# Side-chain replacements in a minibinder against SixA

An exposed protein surface that mixes hydrocarbon with polar groups poses a two-part problem: a binder must bury the greasy side chains while replacing the hydrogen bonds that polar atoms lose on leaving water. Here the surface belonged to SixA, a phosphohistidine phosphatase from Pseudomonadota, and the binder had 64 residues. All structures and binding outcomes below came from model predictions, not measurements.

Target sequence: MPDTQLVKNVILWRHADAELCAPGQTDMARPLTAKGLKQSRAMAQWLQQYLPKNTVVLVSPALRALQTAEALNGKVIIEDVFQPDTRLTEVLAYLHQHTAENVLIVGHQPWLGELVAALLCLGDTPAVSVKKGAVWWLRLRQQGGSTYQLFSVQTPQLLD

Starting binder: DENYIDFVAETEVEVTDENGNAEVMTVKELFKKYDTEGILSGKPKGDYFVLTFEDGTYFIMPVN

This is the structural model for those sequences.
Amino acid sequence: MPDTQLVKNVILWRHADAELCAPGQTDMARPLTAKGLKQSRAMAQWLQQYLPKNTVVLVSPALRALQTAEALNGKVIIEDVFQPDTRLTEVLAYLHQHTAENVLIVGHQPWLGELVAALLCLGDTPAVSVKKGAVWWLRLRQQGGSTYQLFSVQTPQLLD
Amino acid sequence: DENYIDFVAETEVEVTDENGNAEVMTVKELFKKYDTEGILSGKPKGDYFVLTFEDGTYFIMPVN
């Protein structure tokens, strides 16, 4: 990782359970299921207990991600770089240049799992599986200041 | 690069399986050996981080 200013808390939230594409519907327009809405509310309640107050919420333009983030009832910023088909390199470049102390990113597999592996420097490992609705919370290590550690993993399964 | 030392990936952790058997491995080895789909939760607990799987397997890593 480059030796530059880094986001302290990178909080990664995969969109909750979503409907399959209906005939004629684009992938971007797939909404959450009733199950996904319940998952989002449970996870949002948990996040609201622990999120730093100055956390910037960054959301994929996909409807399922927007609906997931909506459970937080707060201000969100939609960023095209977090779309379903994005590349890890684009996401890393965005984070490298971002100035916020803390970010919550609502996004998609497989790039969320790839981002987890990259920030933890896992090298050539199997892709990290981020479950629908789950949060993987990474925090910049106090010693060294340039590598991340796992701070928390929460799943909707545990909260239901 | 085999000589690259990664703080988190090379940290040794103790993994306790569903039967109570313990094994020591690196975080990198853990993520290669265990299916992350089975992860239920991960939480700090005192001086440690505890990652728990659906089958009751867990691992404990010191936090620095």

Each variant was built on the running best and compared with it. Replacements always refer to binder residues.

## Variant 1

F7->G/L40->S/K43->L/N64->T ranked lower than the starting design. The model could not place the variant reliably. Strand residue L40 had rested against target Q157 and L158, which a small, polar serine would probably cover poorly. The other three residues had only grazed the target.

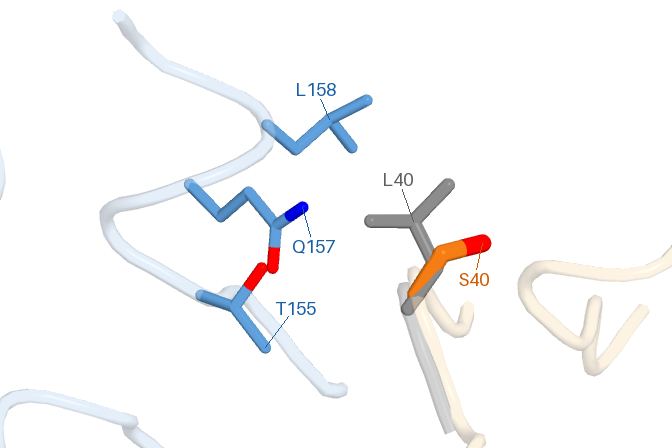
L40->S beside target T155, Q157 and L158, with the old side chain gray, the new one orange and target residues blue. Here and below, any dashes link polar atoms that lie close in one sampled model; only those that persist from model to model count as bonds in the text.

## Variant 2

With V8->W/T36->Y, predicted binding was greatly reduced. No dependable complex emerged. In the binder's loops, V8 had contacted target L120, while T36 lay against target V128 and hydrogen-bonded to the S129 backbone. Large rings may have crowded either site, and tyrosine would hold its hydroxyl much farther out.

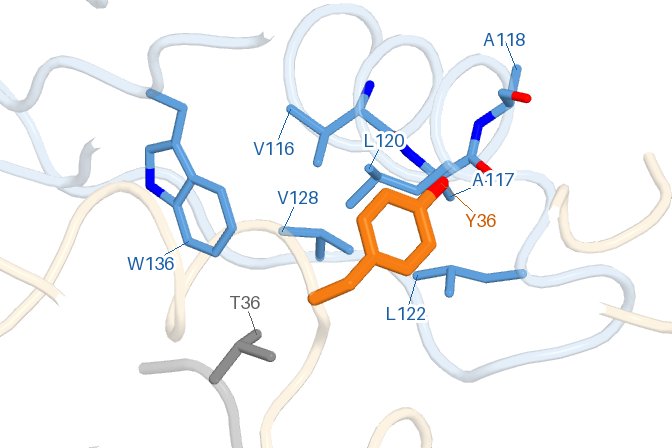
T36->Y, overlaid on the earlier pose, near target L122, V128 and W136.

## Variant 3

F7->W/G42->T/P44->L/E54->M was predicted to be strongly deleterious. The binding position became uncertain. Binder G42 had hydrogen-bonded through its backbone to target S152 and V153, a close approach that may leave no room for a side chain. P44 had contacted target F151, and methionine could not preserve the salt bridge from E54 to target K131.

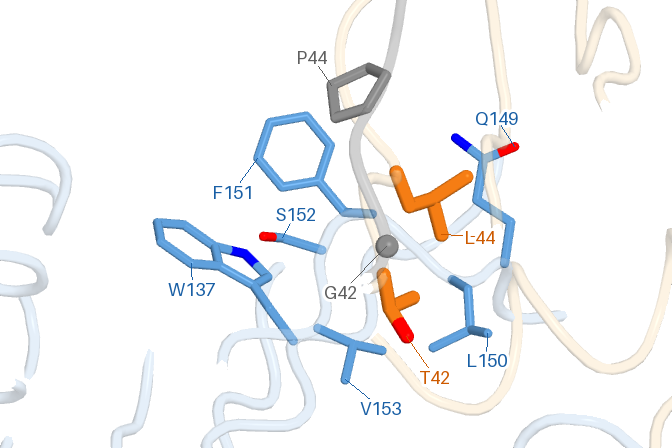
G42->T/P44->L, overlaid on the earlier pose, near target F151, S152 and V153.

## Variant 4

The modelled interface deteriorated sharply with D6->Q/A9->M. No arrangement was well supported. Binder D6 had lacked a steady partner, but loop residue A9 had nestled against target L122, where methionine may have been too long.

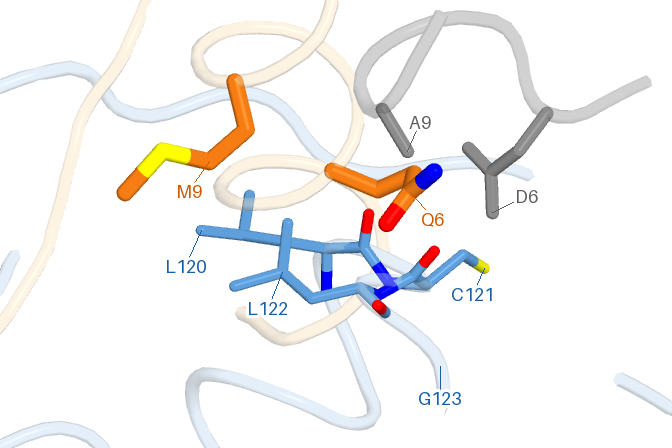
D6->Q/A9->M, overlaid on the earlier pose, near target L120, C121 and L122.

## Variant 5

F7->L/K28->L/K43->M/F49->K ranked far lower. The model found no convincing fit. Of these binder residues, only F49 had made substantial contact, covering target strand residues L150, F151 and S152. Putting a charge on that largely nonpolar patch was a plausible cost.

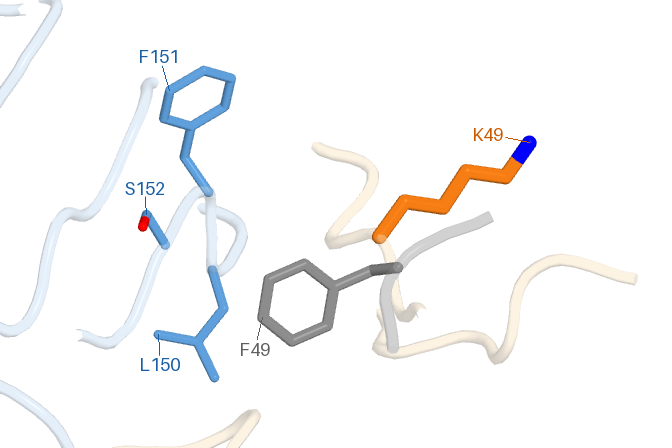
F49->K, overlaid on the earlier pose, near target L150, F151 and S152.

## Variant 6

Predicted binding fell steeply with V8->H/K28->E/T36->Q/L40->N. The complex was left ill-defined. Binder V8, T36 and L40 had met target L120, V128 and L158, respectively, so more polar replacements may have weakened several hydrophobic contacts together. The charge reversal at 28 affected a marginal contact.

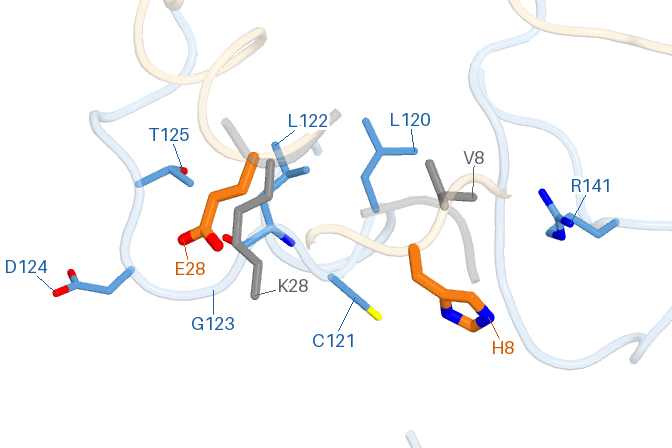
V8->H/K28->E, overlaid on the earlier pose, near target L120, L122, D124 and T125.

## Variant 7

K28->H/S41->R also ranked much lower. Its placement was unreliable. Binder K28 had only brushed target L122 and T125, and S41 had skimmed V153 and L158. These faint contacts did not explain the loss.

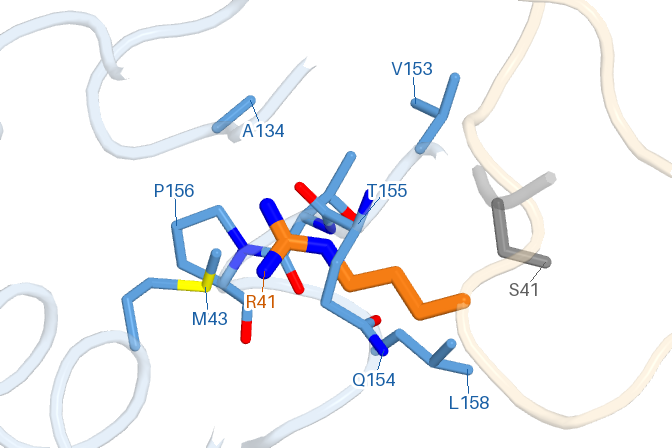
S41->R, overlaid on the earlier pose, near target V153, T155 and L158.

## Variant 8

F7->H/F31->Q/E37->D/L40->V was predicted to be highly deleterious. No clear binding mode remained. From the binder's helix, F31 had reached target L122, V128 and W136, a hydrophobic cluster probably ill-suited to glutamine. The replacements at 37 and 40 also shortened side chains that had met target S129 and L158, respectively.

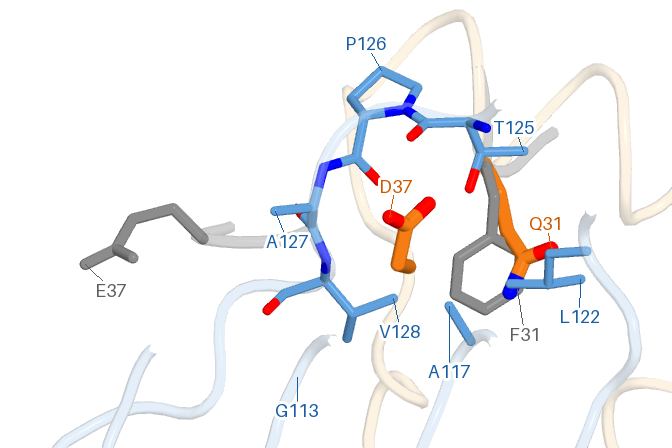
F31->Q/E37->D, overlaid on the earlier pose, near target L122, T125 and V128.

## Variant 9

With F7->I/K43->N, predicted binding was greatly improved. Binder F7 had only grazed target T147, whereas I7 settled against both C121 and T147. On the binder strand, N43 replaced lysine's glancing contacts with a hydrogen bond to target Q154. Binder A9 also gained contact with target C121, and K28 with L122.

A compact branched side chain and a short amide may have let the surfaces sit closer, although their contributions could not be separated. This variant became the running best.

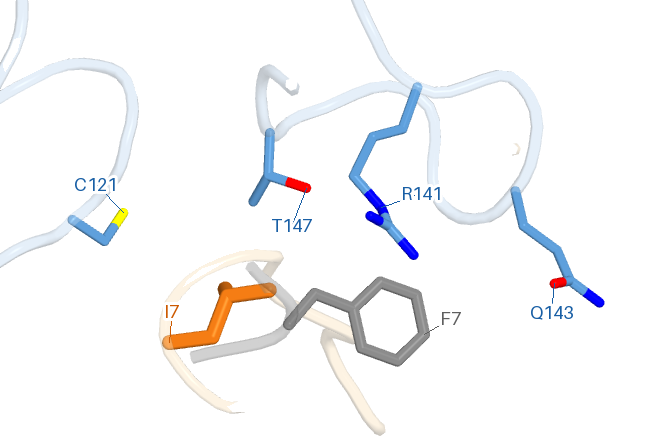
F7->I beside target C121, R141, Q143 and T147.

## Variant 10

I5->F/K32->E/L40->H/G42->L ranked far below the new running best. The model could not settle on a complex. Binder I5 and K32 had contributed little contact, but L40 and G42 had hydrogen-bonded through their backbones to target T155, S152 and V153. Leucine in place of glycine may have pushed the chains apart.

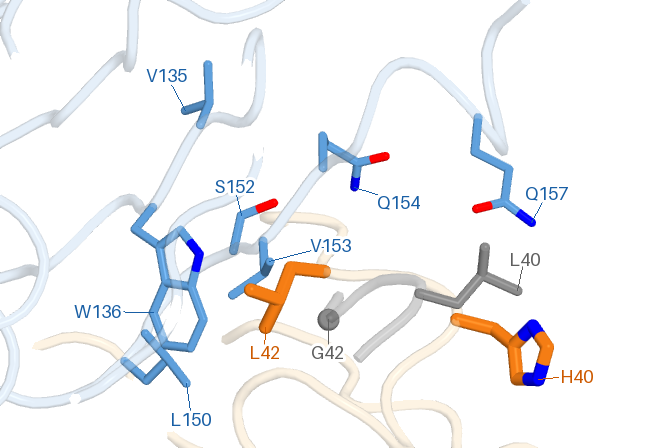
G42->L/L40->H, overlaid on the earlier pose, near target S152, V153 and Q157.

## Variant 11

I7->V/V27->I/F49->W/L51->K greatly reduced predicted binding. No trustworthy placement was found. Valine trimmed the side chain touching target C121 and T147, while tryptophan enlarged the ring against target L150 and F151. Binder V27 and L51 had made little or no target contact, so any effect there may have involved folding.

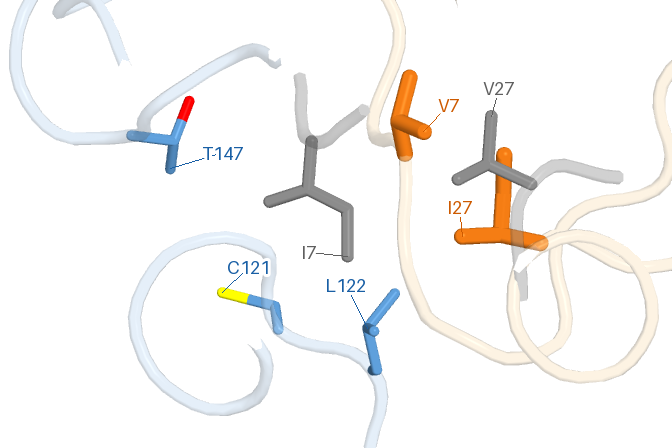
I7->V/V27->I, overlaid on the earlier pose, near target C121, L122 and T147.

## Variant 12

The modelled interface deteriorated severely with D6->N/I7->V/L40->K/F49->L. The binder's position was unresolved. In the running best, D6 had formed a salt bridge with target R141, which neutral asparagine could not retain. The variant also brought a charge toward target L158 and shrank two nonpolar contact residues, leaving several possible causes.

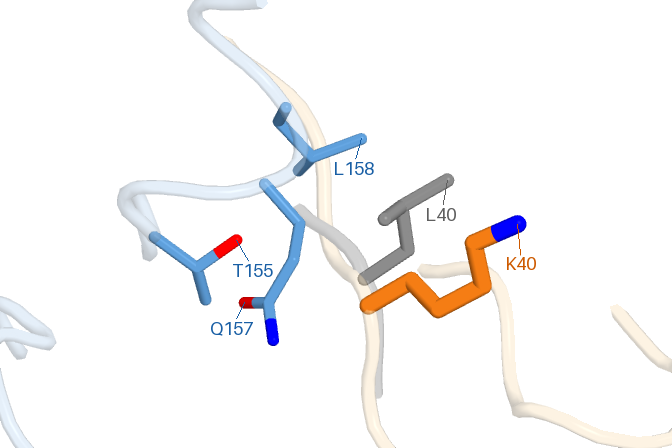
L40->K beside target T155, Q157 and L158.

## Variant 13

N43->W/V63->H ranked much lower. Binder W43 lay against target W46, Y50 and S152 but gave up the hydrogen bond to Q154, and H63 found no steady partner. Binder D6 gained packing against target R141, while the A9 contact with target C121 and the K28 contact with L122 disappeared. The large ring may have gained local contact at the expense of fit elsewhere.

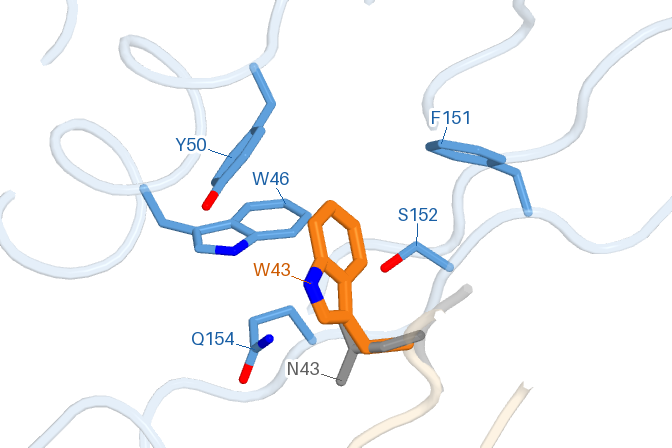
N43->W beside target W46, Y50, S152 and Q154.

## Variant 14

D6->Y/T11->E was predicted to be strongly deleterious. No credible complex formed. Binder T11 had no steady target contact, whereas D6 had paired with target R141 and hydrogen-bonded through its backbone to T147. As in variant 12, losing that charge pair may have mattered.

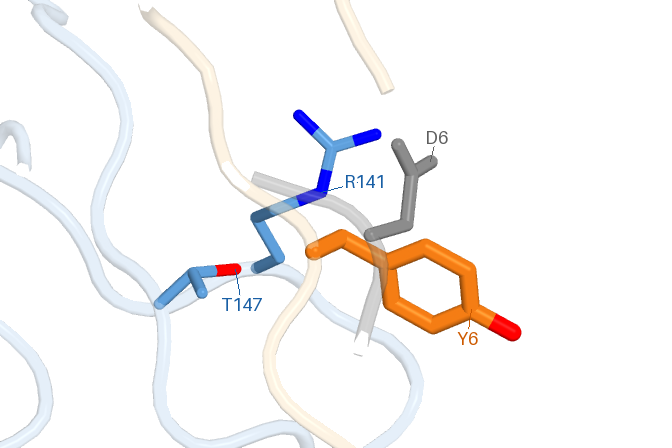
D6->Y beside target R141 and T147.

## Variant 15

Predicted binding dropped sharply with I7->T/E37->Q/I39->N/P44->D. The binding mode became uncertain. Binder I7, I39 and P44 had contacted target C121, W136 and F151, respectively, and polar replacements probably suited these surfaces poorly. Glutamine at 37 also removed a negative charge beside target K131.

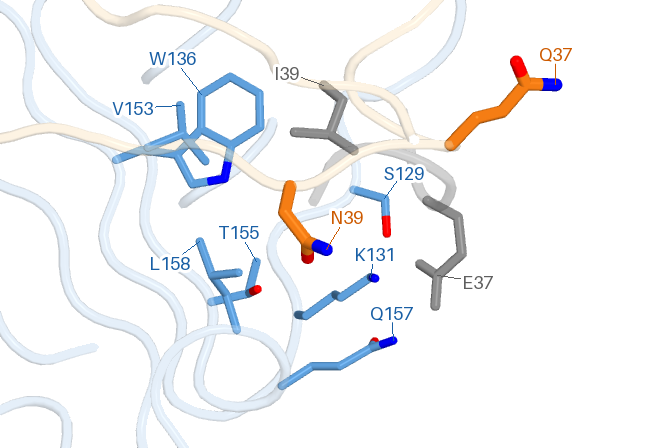
I39->N/E37->Q, overlaid on the earlier pose, near target S129, K131 and W136.

## Variant 16

The modelled interface improved greatly with V8->T/G38->M/L40->M/K45->Y. Binder residue 8 exchanged contact with target L120 for R141 while keeping Q149, polar neighbors that may suit threonine. M40 retained the backbone hydrogen bond to target T155 and the contact with L158, but not Q157. Neither M38 nor Y45 steadily touched the target.

Binder E37 gained a backbone-to-backbone hydrogen bond with target S129 and lost its backbone bond to K131. Binder A9 lost contact with target C121, and F49 with F151. These mixed changes did not clearly explain the gain, and no replacement could be credited alone. All four were carried into the running best.

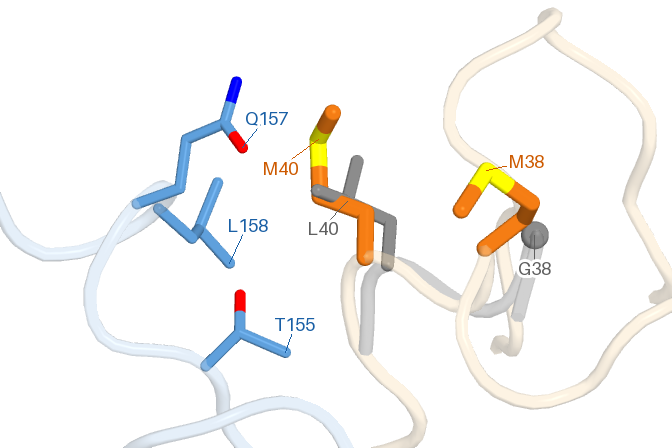
L40->M/G38->M, shown with target T155, Q157 and L158.

## Variant 17

K28->V/D35->A/T36->I/E37->Y ranked far lower. The model could not position it with confidence. Isoleucine lacked the hydroxyl with which T36 had bonded to the target S129 backbone, and valine probably could not match the reach of K28 toward target L122 and T125. Tyrosine at 37 added bulk beside target S129 and K131, while D35 had been peripheral.

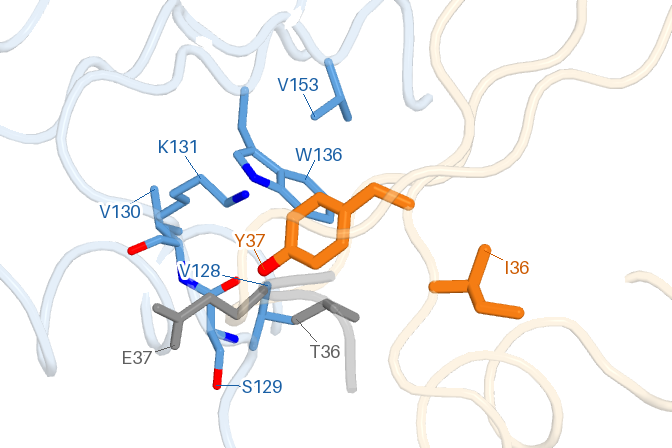
E37->Y/T36->I, overlaid on the earlier pose, near target V128, S129, K131 and W136.

## Variant 18

D1->H/T8->D/F31->V/E37->D greatly reduced predicted binding. No reliable arrangement emerged. Valine offered less surface than F31 for target L122 and W136, and aspartate shortened the reach of residue 37 toward target S129 and K131. Any attraction between binder D8 and target R141 was evidently insufficient. Binder D1 had lacked a steady contact.

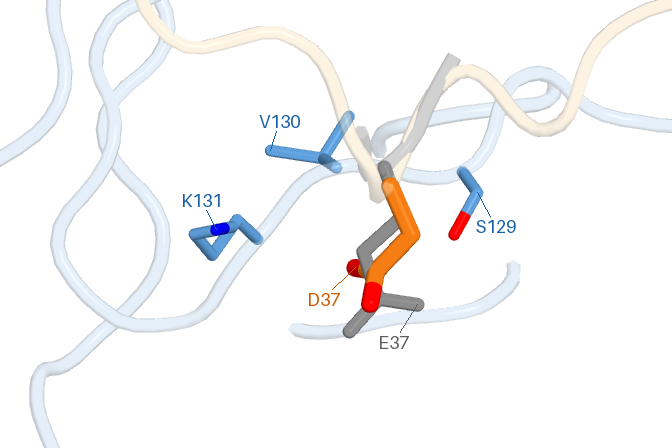
E37->D beside target S129, V130 and K131.

## The final design and what the target favors

Variant 16 was the best overall, ranking far above the start with a confidently predicted interface. It carried F7->I/V8->T/G38->M/L40->M/K43->N/K45->Y.

Final binder: DENYIDITAETEVEVTDENGNAEVMTVKELFKKYDTEMIMSGNPYGDYFVLTFEDGTYFIMPVN

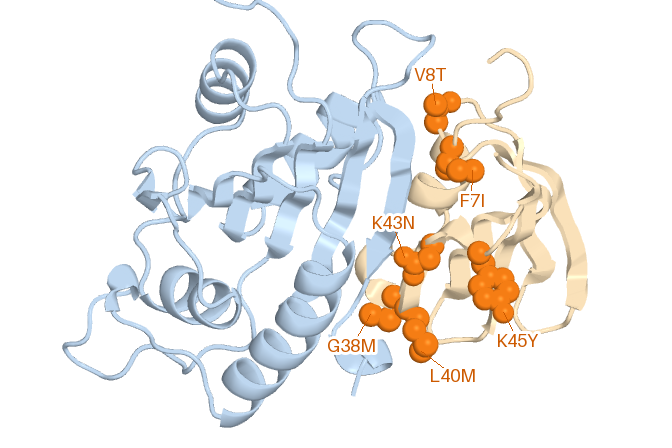
The final complex, with the target pale blue, the binder pale orange and side chains that differ from the start as orange spheres.

Because replacements always came in groups, preferences at single positions remain inferences. The predictions favor a binder that hydrogen-bonds along the target's backbone and neighboring groups: I7 to target L150, E37 to S129, M40 to T155 and G42 to V153. Glycine appears to suit position 42, and a flexible nonpolar side chain position 40, beside target L158.

They also favor well-sized hydrophobic contacts: binder F31 on target L122 and W136, I39 on W136 and V153, P44 on F151, and I7 and F49 on L150. Around these, the preferred polar residues are acidic D6 and E54 opposite target R141 and K131, T8 near R141 and Q149, T36 bonding to the S129 backbone, and N43, which finally bonded to S152. The long side chains of K28 and E37 reach target L122 and K131, respectively.

The predictions argue against bulk at binder positions 36, 42 and 43, loss of the charge at 6, shrinking F31, and polar or charged replacements at 31, 39, 40, 44 and 49.